Varying a minibinder against an ArsR family regulator

The target is an ArsR family transcriptional regulator from Holophagaceae.

Target sequence: MTSDPLRPLVDTLKALAHPVRLRILALLHAGELCVCEVAEVLGLAPSTVSEHLTGLRRAGLVREWKVGRWVHVALSDEASARPLLEALWPLMAGAEAELSRDRAQAQALRCDPCTPSDCPPSRTFKEPA

Starting binder sequence: PSFEAYIVEYDPDQKEYLRELFDAVMEAGSEEFKKEFERIIELYRKYAAAADDKELSNYKATEINFEGRKLMRKVKRALAQ

In silico complex, binder last:
Amino acid sequence: MTSDPLRPLVDTLKALAHPVRLRILALLHAGELCVCEVAEVLGLAPSTVSEHLTGLRRAGLVREWKVGRWVHVALSDEASARPLLEALWPLMAGAEAELSRDRAQAQALRCDPCTPSDCPPSRTFKEPA
Amino acid sequence: PSFEAYIVEYDPDQKEYLRELFDAVMEAGSEEFKKEFERIIELYRKYAAAADDKELSNYKATEINFEGRKLMRKVKRALAQ
Repeated sequence: MTSDPLRPLVDTLKALAHPVRLRILALLHAGELCVCEVAEVLGLAPSTVSEHLTGLRRAGLVREWKVGRWVHVALSDEASARPLLEALWPLMAGAEAELSRDRAQAQALRCDPCTPSDCPPSRTFKEPA
Repeated sequence: PSFEAYIVEYDPDQKEYLRELFDAVMEAGSEEFKKEFERIIELYRKYAAAADDKELSNYKATEINFEGRKLMRKVKRALAQ
């Protein structure tokens, strides 16, 4: 028995307590992205996005991996993350205008063929989940 | 200076991309783009000098990719004119 069985939940809730991190999770709910694409959509420096993603990863909410030179990110597959994420989505309904704009920008980036050598490996268009 | 004189063997996927960026920058011929490229190369070399392994970490790879994409778009736009 741990001395504080609520500690993991508290740490996870602390990781969520940032508007940028909520936008990242909403983007990833629609599908996996490259970290560069997240930075472009949010208009943030890569170091800022990476710091947020590190916090989310440590909380078990996202996962990252490399394919060639590209860093991909997606929602965590862990069963422990699912109940919290499912509870989170309806709570963000009041921000849907902003979140739908973020998703539209991400989708446009994945459909742009004008710089093929500068596109991530998953360039083939797929609708976000 | 030539691309081979300034690049270290560190992350082969990033090295391959940086060569493509270099070729595009030299084709455009802009001194401003060359300076931007040199800043990206200095960042890559700095990471290589500090690394314990032969690949960029996820954070470092993201930074190089982000800066490289930004410059490549400027260069491609200039070449299209």

Every structure and every change in binding described here comes from computation, with nothing measured in the lab.

Compared with the starting design, does Y to E at binder position 17 improve binding? No, predicted binding declines sharply. In the binder's first helix, Y17 lies against target R69 and hydrogen bonds to target D118. The variant cannot be placed reliably, but a plausible problem is the new negative charge beside the acidic D118.

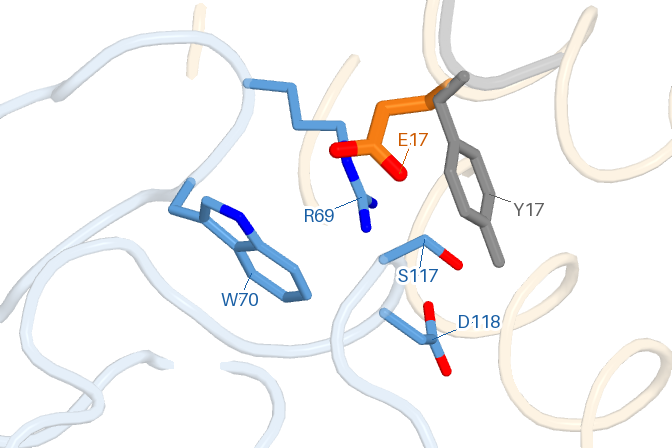
Y to E at position 17, laid onto the starting pose, with the old side chain gray, the new one orange, and target R69, W70, S117 and D118 blue. The close-ups each come from a single predicted structure, whose polar contacts are dashed; a bond that most other predictions lack is treated as absent in the text.

Y to T at position 59 with F to D at position 66: good idea or bad? Bad idea; modelled binding drops steeply, and no dependable pose emerges. In the binder's third helix, Y59 meets target S47 and S50, while F66 covers target C36, A39, E40 and P46. Aspartate probably suits that partly nonpolar, partly acidic patch poorly, though either substitution could contribute.

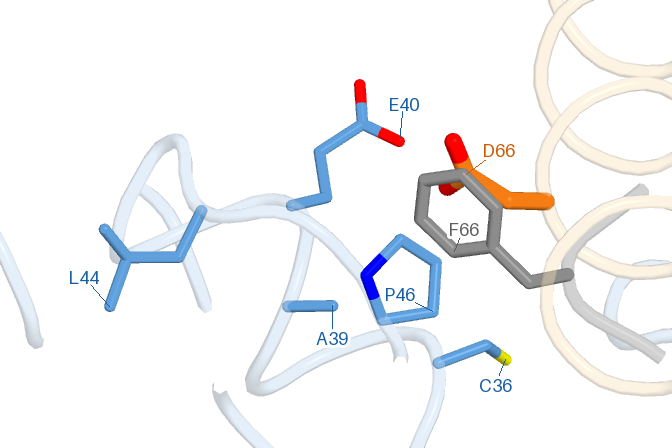
F to D at position 66, with target C36, A39, E40 and P46.

Does N to Y at position 58, together with Y to A at position 59, weaken or strengthen the association? It strengthens it in the prediction, and this variant becomes the working design. Where N58 reaches only target V71, Y58 also spreads across the strand residues E64, W65 and K66. A59 gives up target S47 and just grazes S50. Elsewhere, binder Y47 gains a hydrogen bond to target K66, and binder E55 gains salt bridges to target R57 and R58. The ring's wider coverage is a tempting explanation, but neither substitution is tried alone.

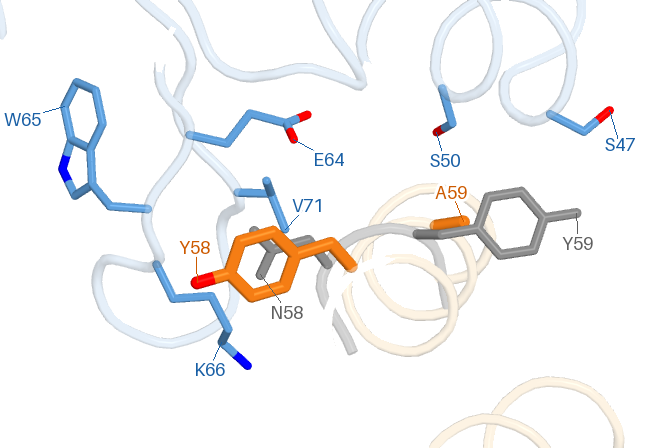
N to Y at position 58 and Y to A at position 59, with target S47, S50, E64, W65, K66 and V71.

Does pairing E to T at position 55 with F to V at position 66 sacrifice binding strength? Yes, much of the predicted strength goes, and the pose becomes uncertain. Threonine lacks the charge to pair with target R57 and R58, and valine may be too short to replace the ring. Both also branch close to the backbone, which could unsettle the third helix.

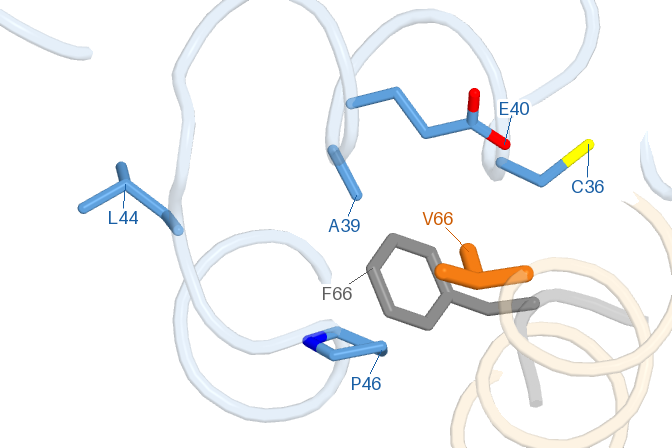
F to V at position 66, with target C36, A39, E40 and P46.

True or false: Q to M at position 14 boosts affinity? True, computed affinity goes up, and M14 joins the working design. Old and new side chains both rest on target R69 from the first helix, and binder R73 picks up a contact with target C114. Methionine may be a better match for the arginine's hydrocarbon stem.

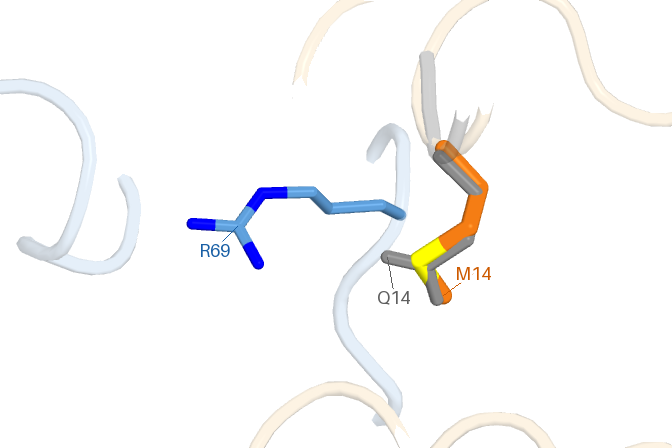
Q to M at position 14, beside target R69.

Against the working design, does E to V at position 20 improve binding? No, predicted binding is on a par, so E20 stays. Neither side chain holds a lasting target contact from this first-helix site, which may explain the indifference. Binder R73 leaves target C114 at no evident cost.

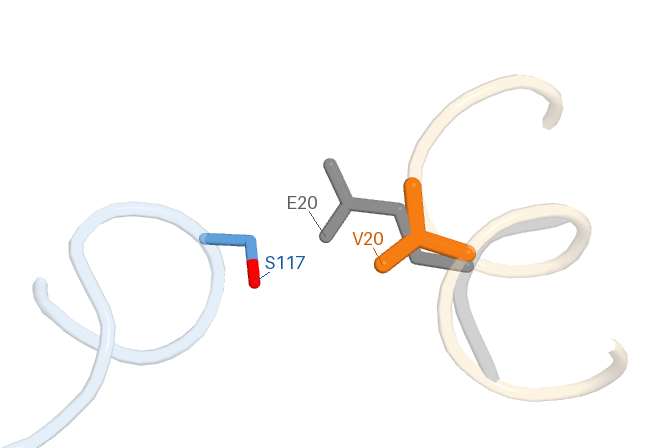
E to V at position 20, with target S117.

Is E to D at position 55 plus F to Y at position 66 a good idea or a bad one? Neither, really; modelled binding holds steady, and the pair is set aside. D55 keeps the salt bridges to target R57 and R58 and touches T54, but sits near the like charge of target E64. Y66 covers the same patch as F66.

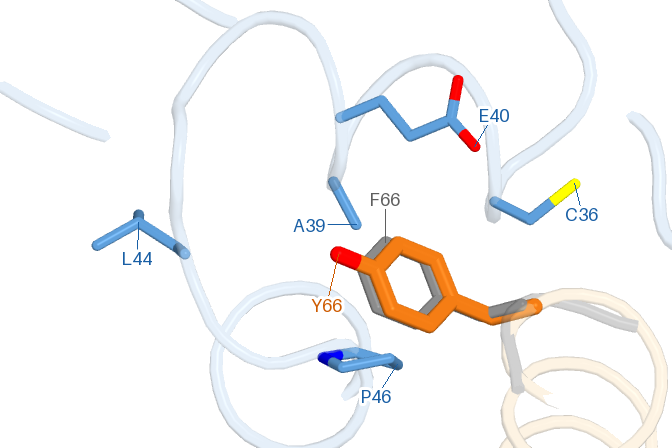
F to Y at position 66, with target C36, A39, E40 and P46.

Does F to Y at position 66 alone weaken or strengthen the association? It is predicted to do neither, and F66 remains. The ring still meets target C36, A39, E40 and P46, so the extra hydroxyl seems to be accommodated without adding anything.

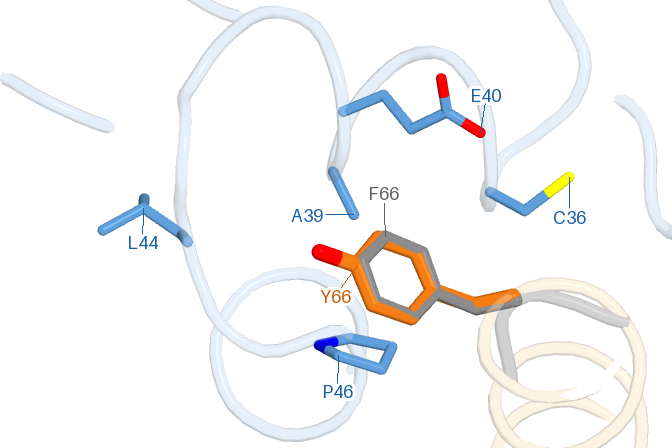
F to Y at position 66, amid target C36, A39, E40, L44 and P46.

Does E to D at position 55 with Y to F at position 58 sacrifice strength? No, computed strength is preserved, though neither substitution is kept. D55 again pairs with target R57 and R58, and F58 covers the same strand residues as Y58. This suggests that the ring matters more than the hydroxyl at position 58.

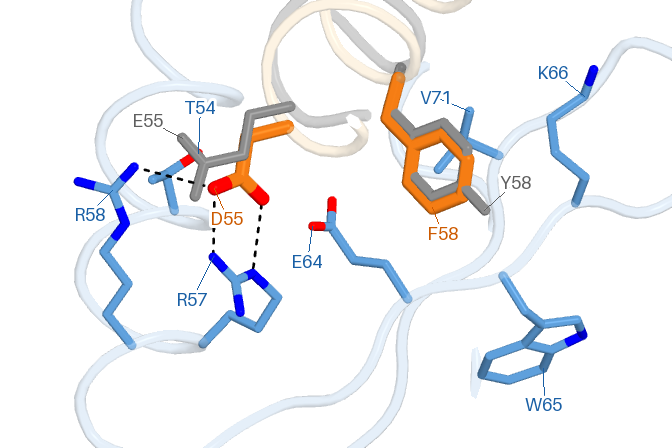
Y to F at position 58 and E to D at position 55, with target R57, R58, E64, W65, K66 and V71.

True or false: Y to M at position 58 with R to N at position 73 raises affinity? False; predicted affinity goes down. M58 retains target E64, W65 and V71 but misses K66. The short, neutral N73 gives up salt bridges to target E40 and D112, along with the contact to C114. Binder T62 and F66 also slip off target C36. Lost packing, lost charge pairing or both may be responsible.

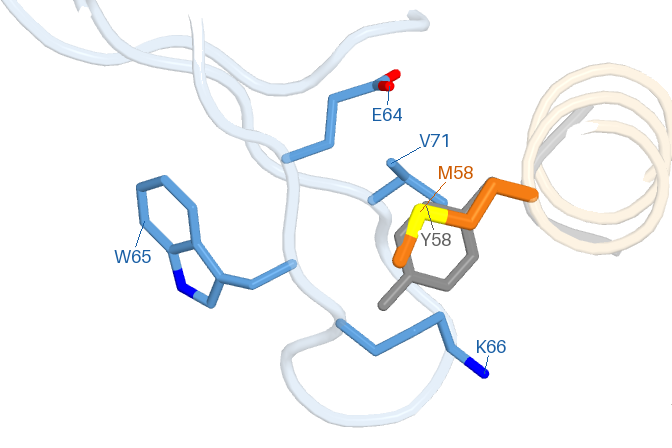
Y to M at position 58, with target E64, W65, K66 and V71.

Does Y to G at position 17 bind better than the working design? No, modelled binding is about the same, and Y17 is retained. Glycine only brushes target R69 and S117, and the hydrogen bond to target D118 disappears. The tyrosine's contacts therefore look dispensable here, which hints that the earlier glutamate hurts through what it adds.

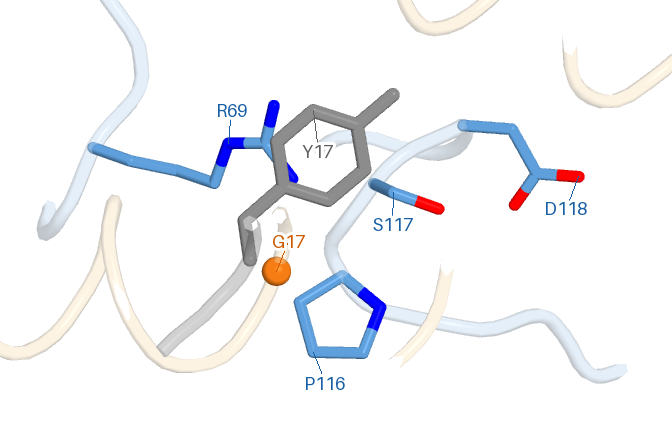
Y to G at position 17, with target R69, P116, S117 and D118.

What about Y to E at position 47 with A to T at position 59: good or bad for binding? Bad; predicted binding falls a long way. Position 47, in the second helix, loses its hydrogen bond to target K66, and binder E55 turns from target R57 and R58 toward that lysine. T59 skims target S50 much as alanine does. The visible changes centre on K66, but a helix penalty from threonine is also possible.

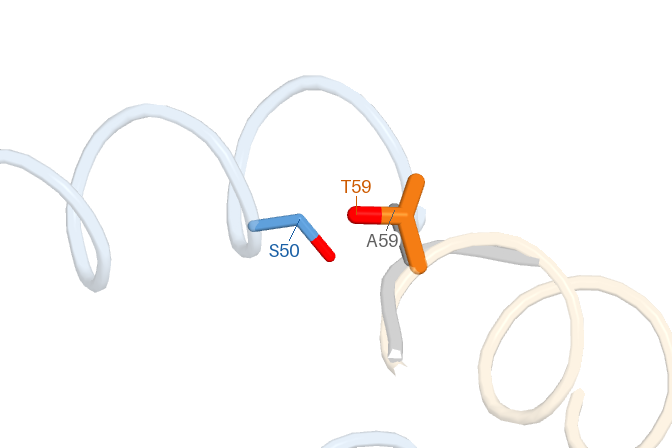
A to T at position 59, with target S50.

Do T to W at position 62 and R to N at position 69 weaken or strengthen the association? They weaken it greatly in the model. Binder T62 sits on target V35 and C36, whereas W62 leaves C36 and extends to A39, P46, V49, S50 and V71. Binder position 69 trades target W70 for P116. Touching more surface need not mean fitting better: tryptophan may be too bulky here, although the lost arginine could matter too.

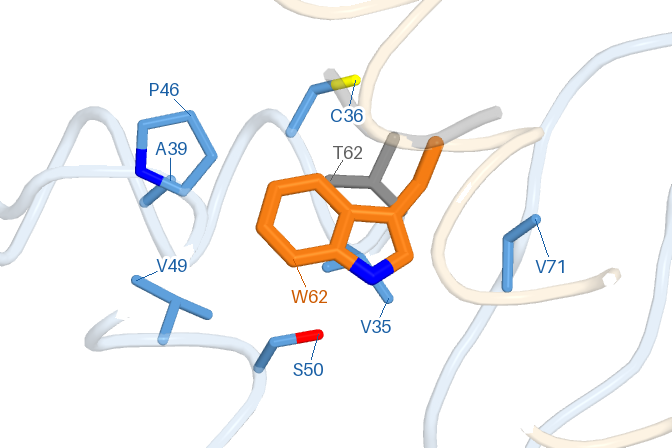
T to W at position 62, with target V35, C36, A39, P46, V49, S50 and V71.

Does A to Q at position 59 with T to M at position 62 cost binding strength? Yes, the predicted loss is large. Q59 scarcely reaches target S47 and S50, while M62 keeps target V35 but exchanges C36 for S50 and V71. Binder N65 and F66 lose C36 as well. Again a larger residue at position 62 may disturb the seating of the helix, and again it is not the only change.

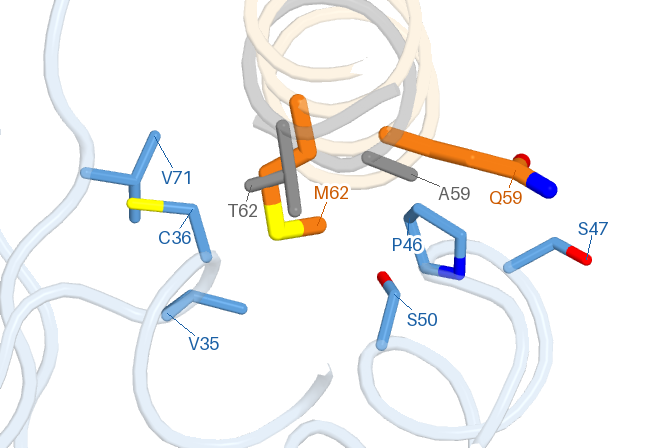
T to M at position 62 and A to Q at position 59, with target V35, C36, S47, S50 and V71.

True or false: F to S at position 66 increases affinity? False; computed affinity falls. Of the patch under the ring, serine reaches only target P46. Binder R69 also loses target W70, and binder R73 loses its salt bridge to target E40. A small polar side chain apparently leaves too much uncovered.

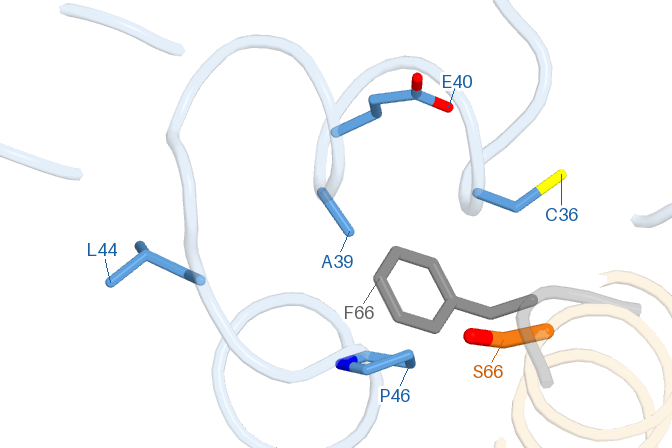
F to S at position 66, with target C36, A39, E40 and P46.

Is binding improved over the working design by E to V at position 55? No, it is predicted to be comparable, and valine is not adopted. V55 makes only glancing contact with target T54 and R57, and the salt bridges to target R57 and R58 vanish. They seem to contribute little, perhaps because water competes well for these charges.

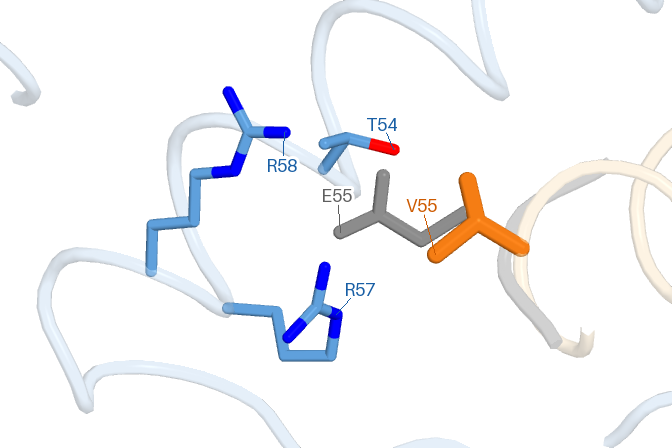
E to V at position 55, with target T54, R57 and R58.

M to A at position 14 with Y to W at position 17: a good move or a bad one? A bad one; modelled binding drops heavily. A14 no longer reaches target R69, while W17 keeps that contact but loses target D118. Hydrogen bonds from binder Y47 to target K66 and from binder N65 to the target R69 side chain also go. Since glycine is tolerated at position 17, the missing methionine or tryptophan's bulk is a likelier cause than losing D118.

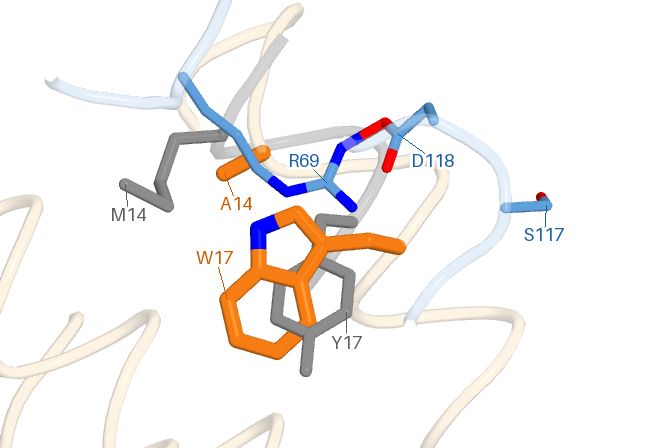
Y to W at position 17 and M to A at position 14, with target R69, S117 and D118.

Does F to L at position 66 sacrifice binding strength? Yes, expected strength is lower. Leucine holds target C36, E40 and P46 but misses A39, while binder R69 loses target W70 and binder R73 loses target D112 and C114. Being nonpolar seems insufficient here without the breadth of an aromatic ring.

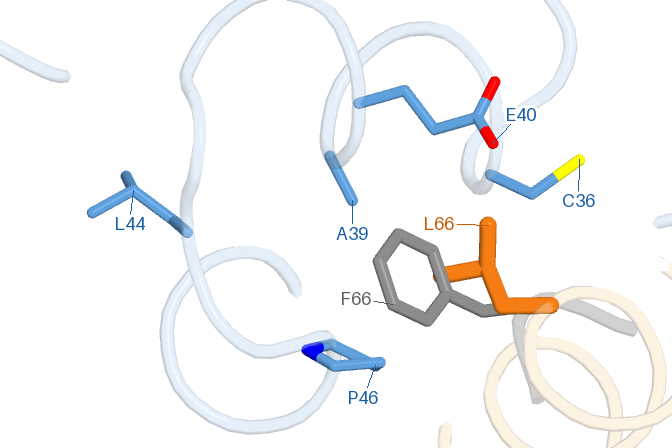
F to L at position 66, with target C36, A39, E40 and P46.

Is strength given up with E to Y at position 55 and A to L at position 59? No, predicted strength improves, and both are carried forward. Y55 replaces its predecessor's salt bridges with packing against target R57 and E64. L59 settles on target P46 and S47, where alanine only skims S50. Added nonpolar contact plausibly helps, though the credit cannot be divided.

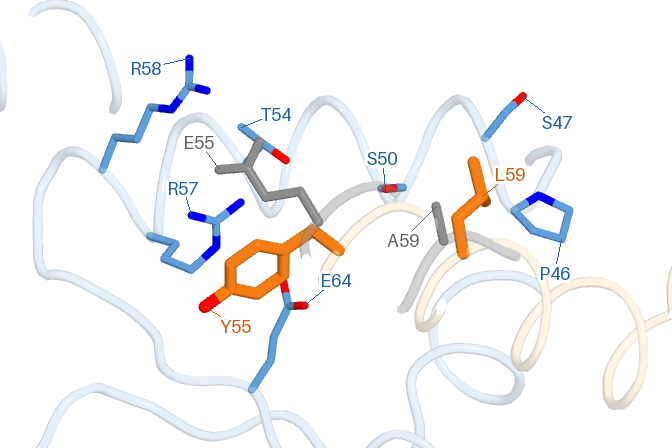
E to Y at position 55 and A to L at position 59, with target P46, S47, S50, R57, R58 and E64.

This last variant is the best overall, with a confidently modelled interface and far better predicted binding than the start. It differs from the starting binder in carrying M14, Y55, Y58 and L59.

Final binder sequence: PSFEAYIVEYDPDMKEYLRELFDAVMEAGSEEFKKEFERIIELYRKYAAAADDKYLSYLKATEINFEGRKLMRKVKRALAQ

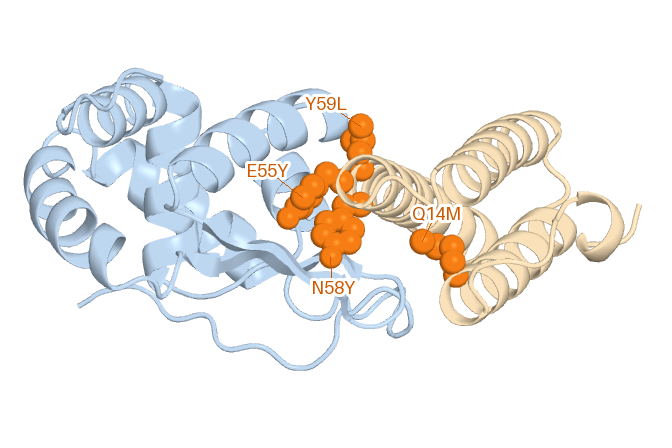
The whole final complex, with the target pale blue, the binder pale orange and side chains that differ from the start as orange spheres.

The predictions favor an interface carried mainly by the binder's third helix. They favor an aromatic ring, F or Y, at position 66 over target A39, E40 and P46, and another at position 58 over target E64, W65, K66 and V71. Between them, the best design keeps the compact T62 on target V35 and C36, and further along it keeps binder R69 and R73 facing target acids, including E40. Binder Y55 and L59 help as a pair, and in the first helix M14 is preferred to glutamine against target R69.

The predictions argue against an acid at position 17 and against small or nonaromatic residues at position 66. With less certainty, because the substitutions come in pairs, they also discourage bulk at position 62, threonine at position 59, alanine at position 14 with tryptophan at position 17, and replacing binder Y47, which holds target K66.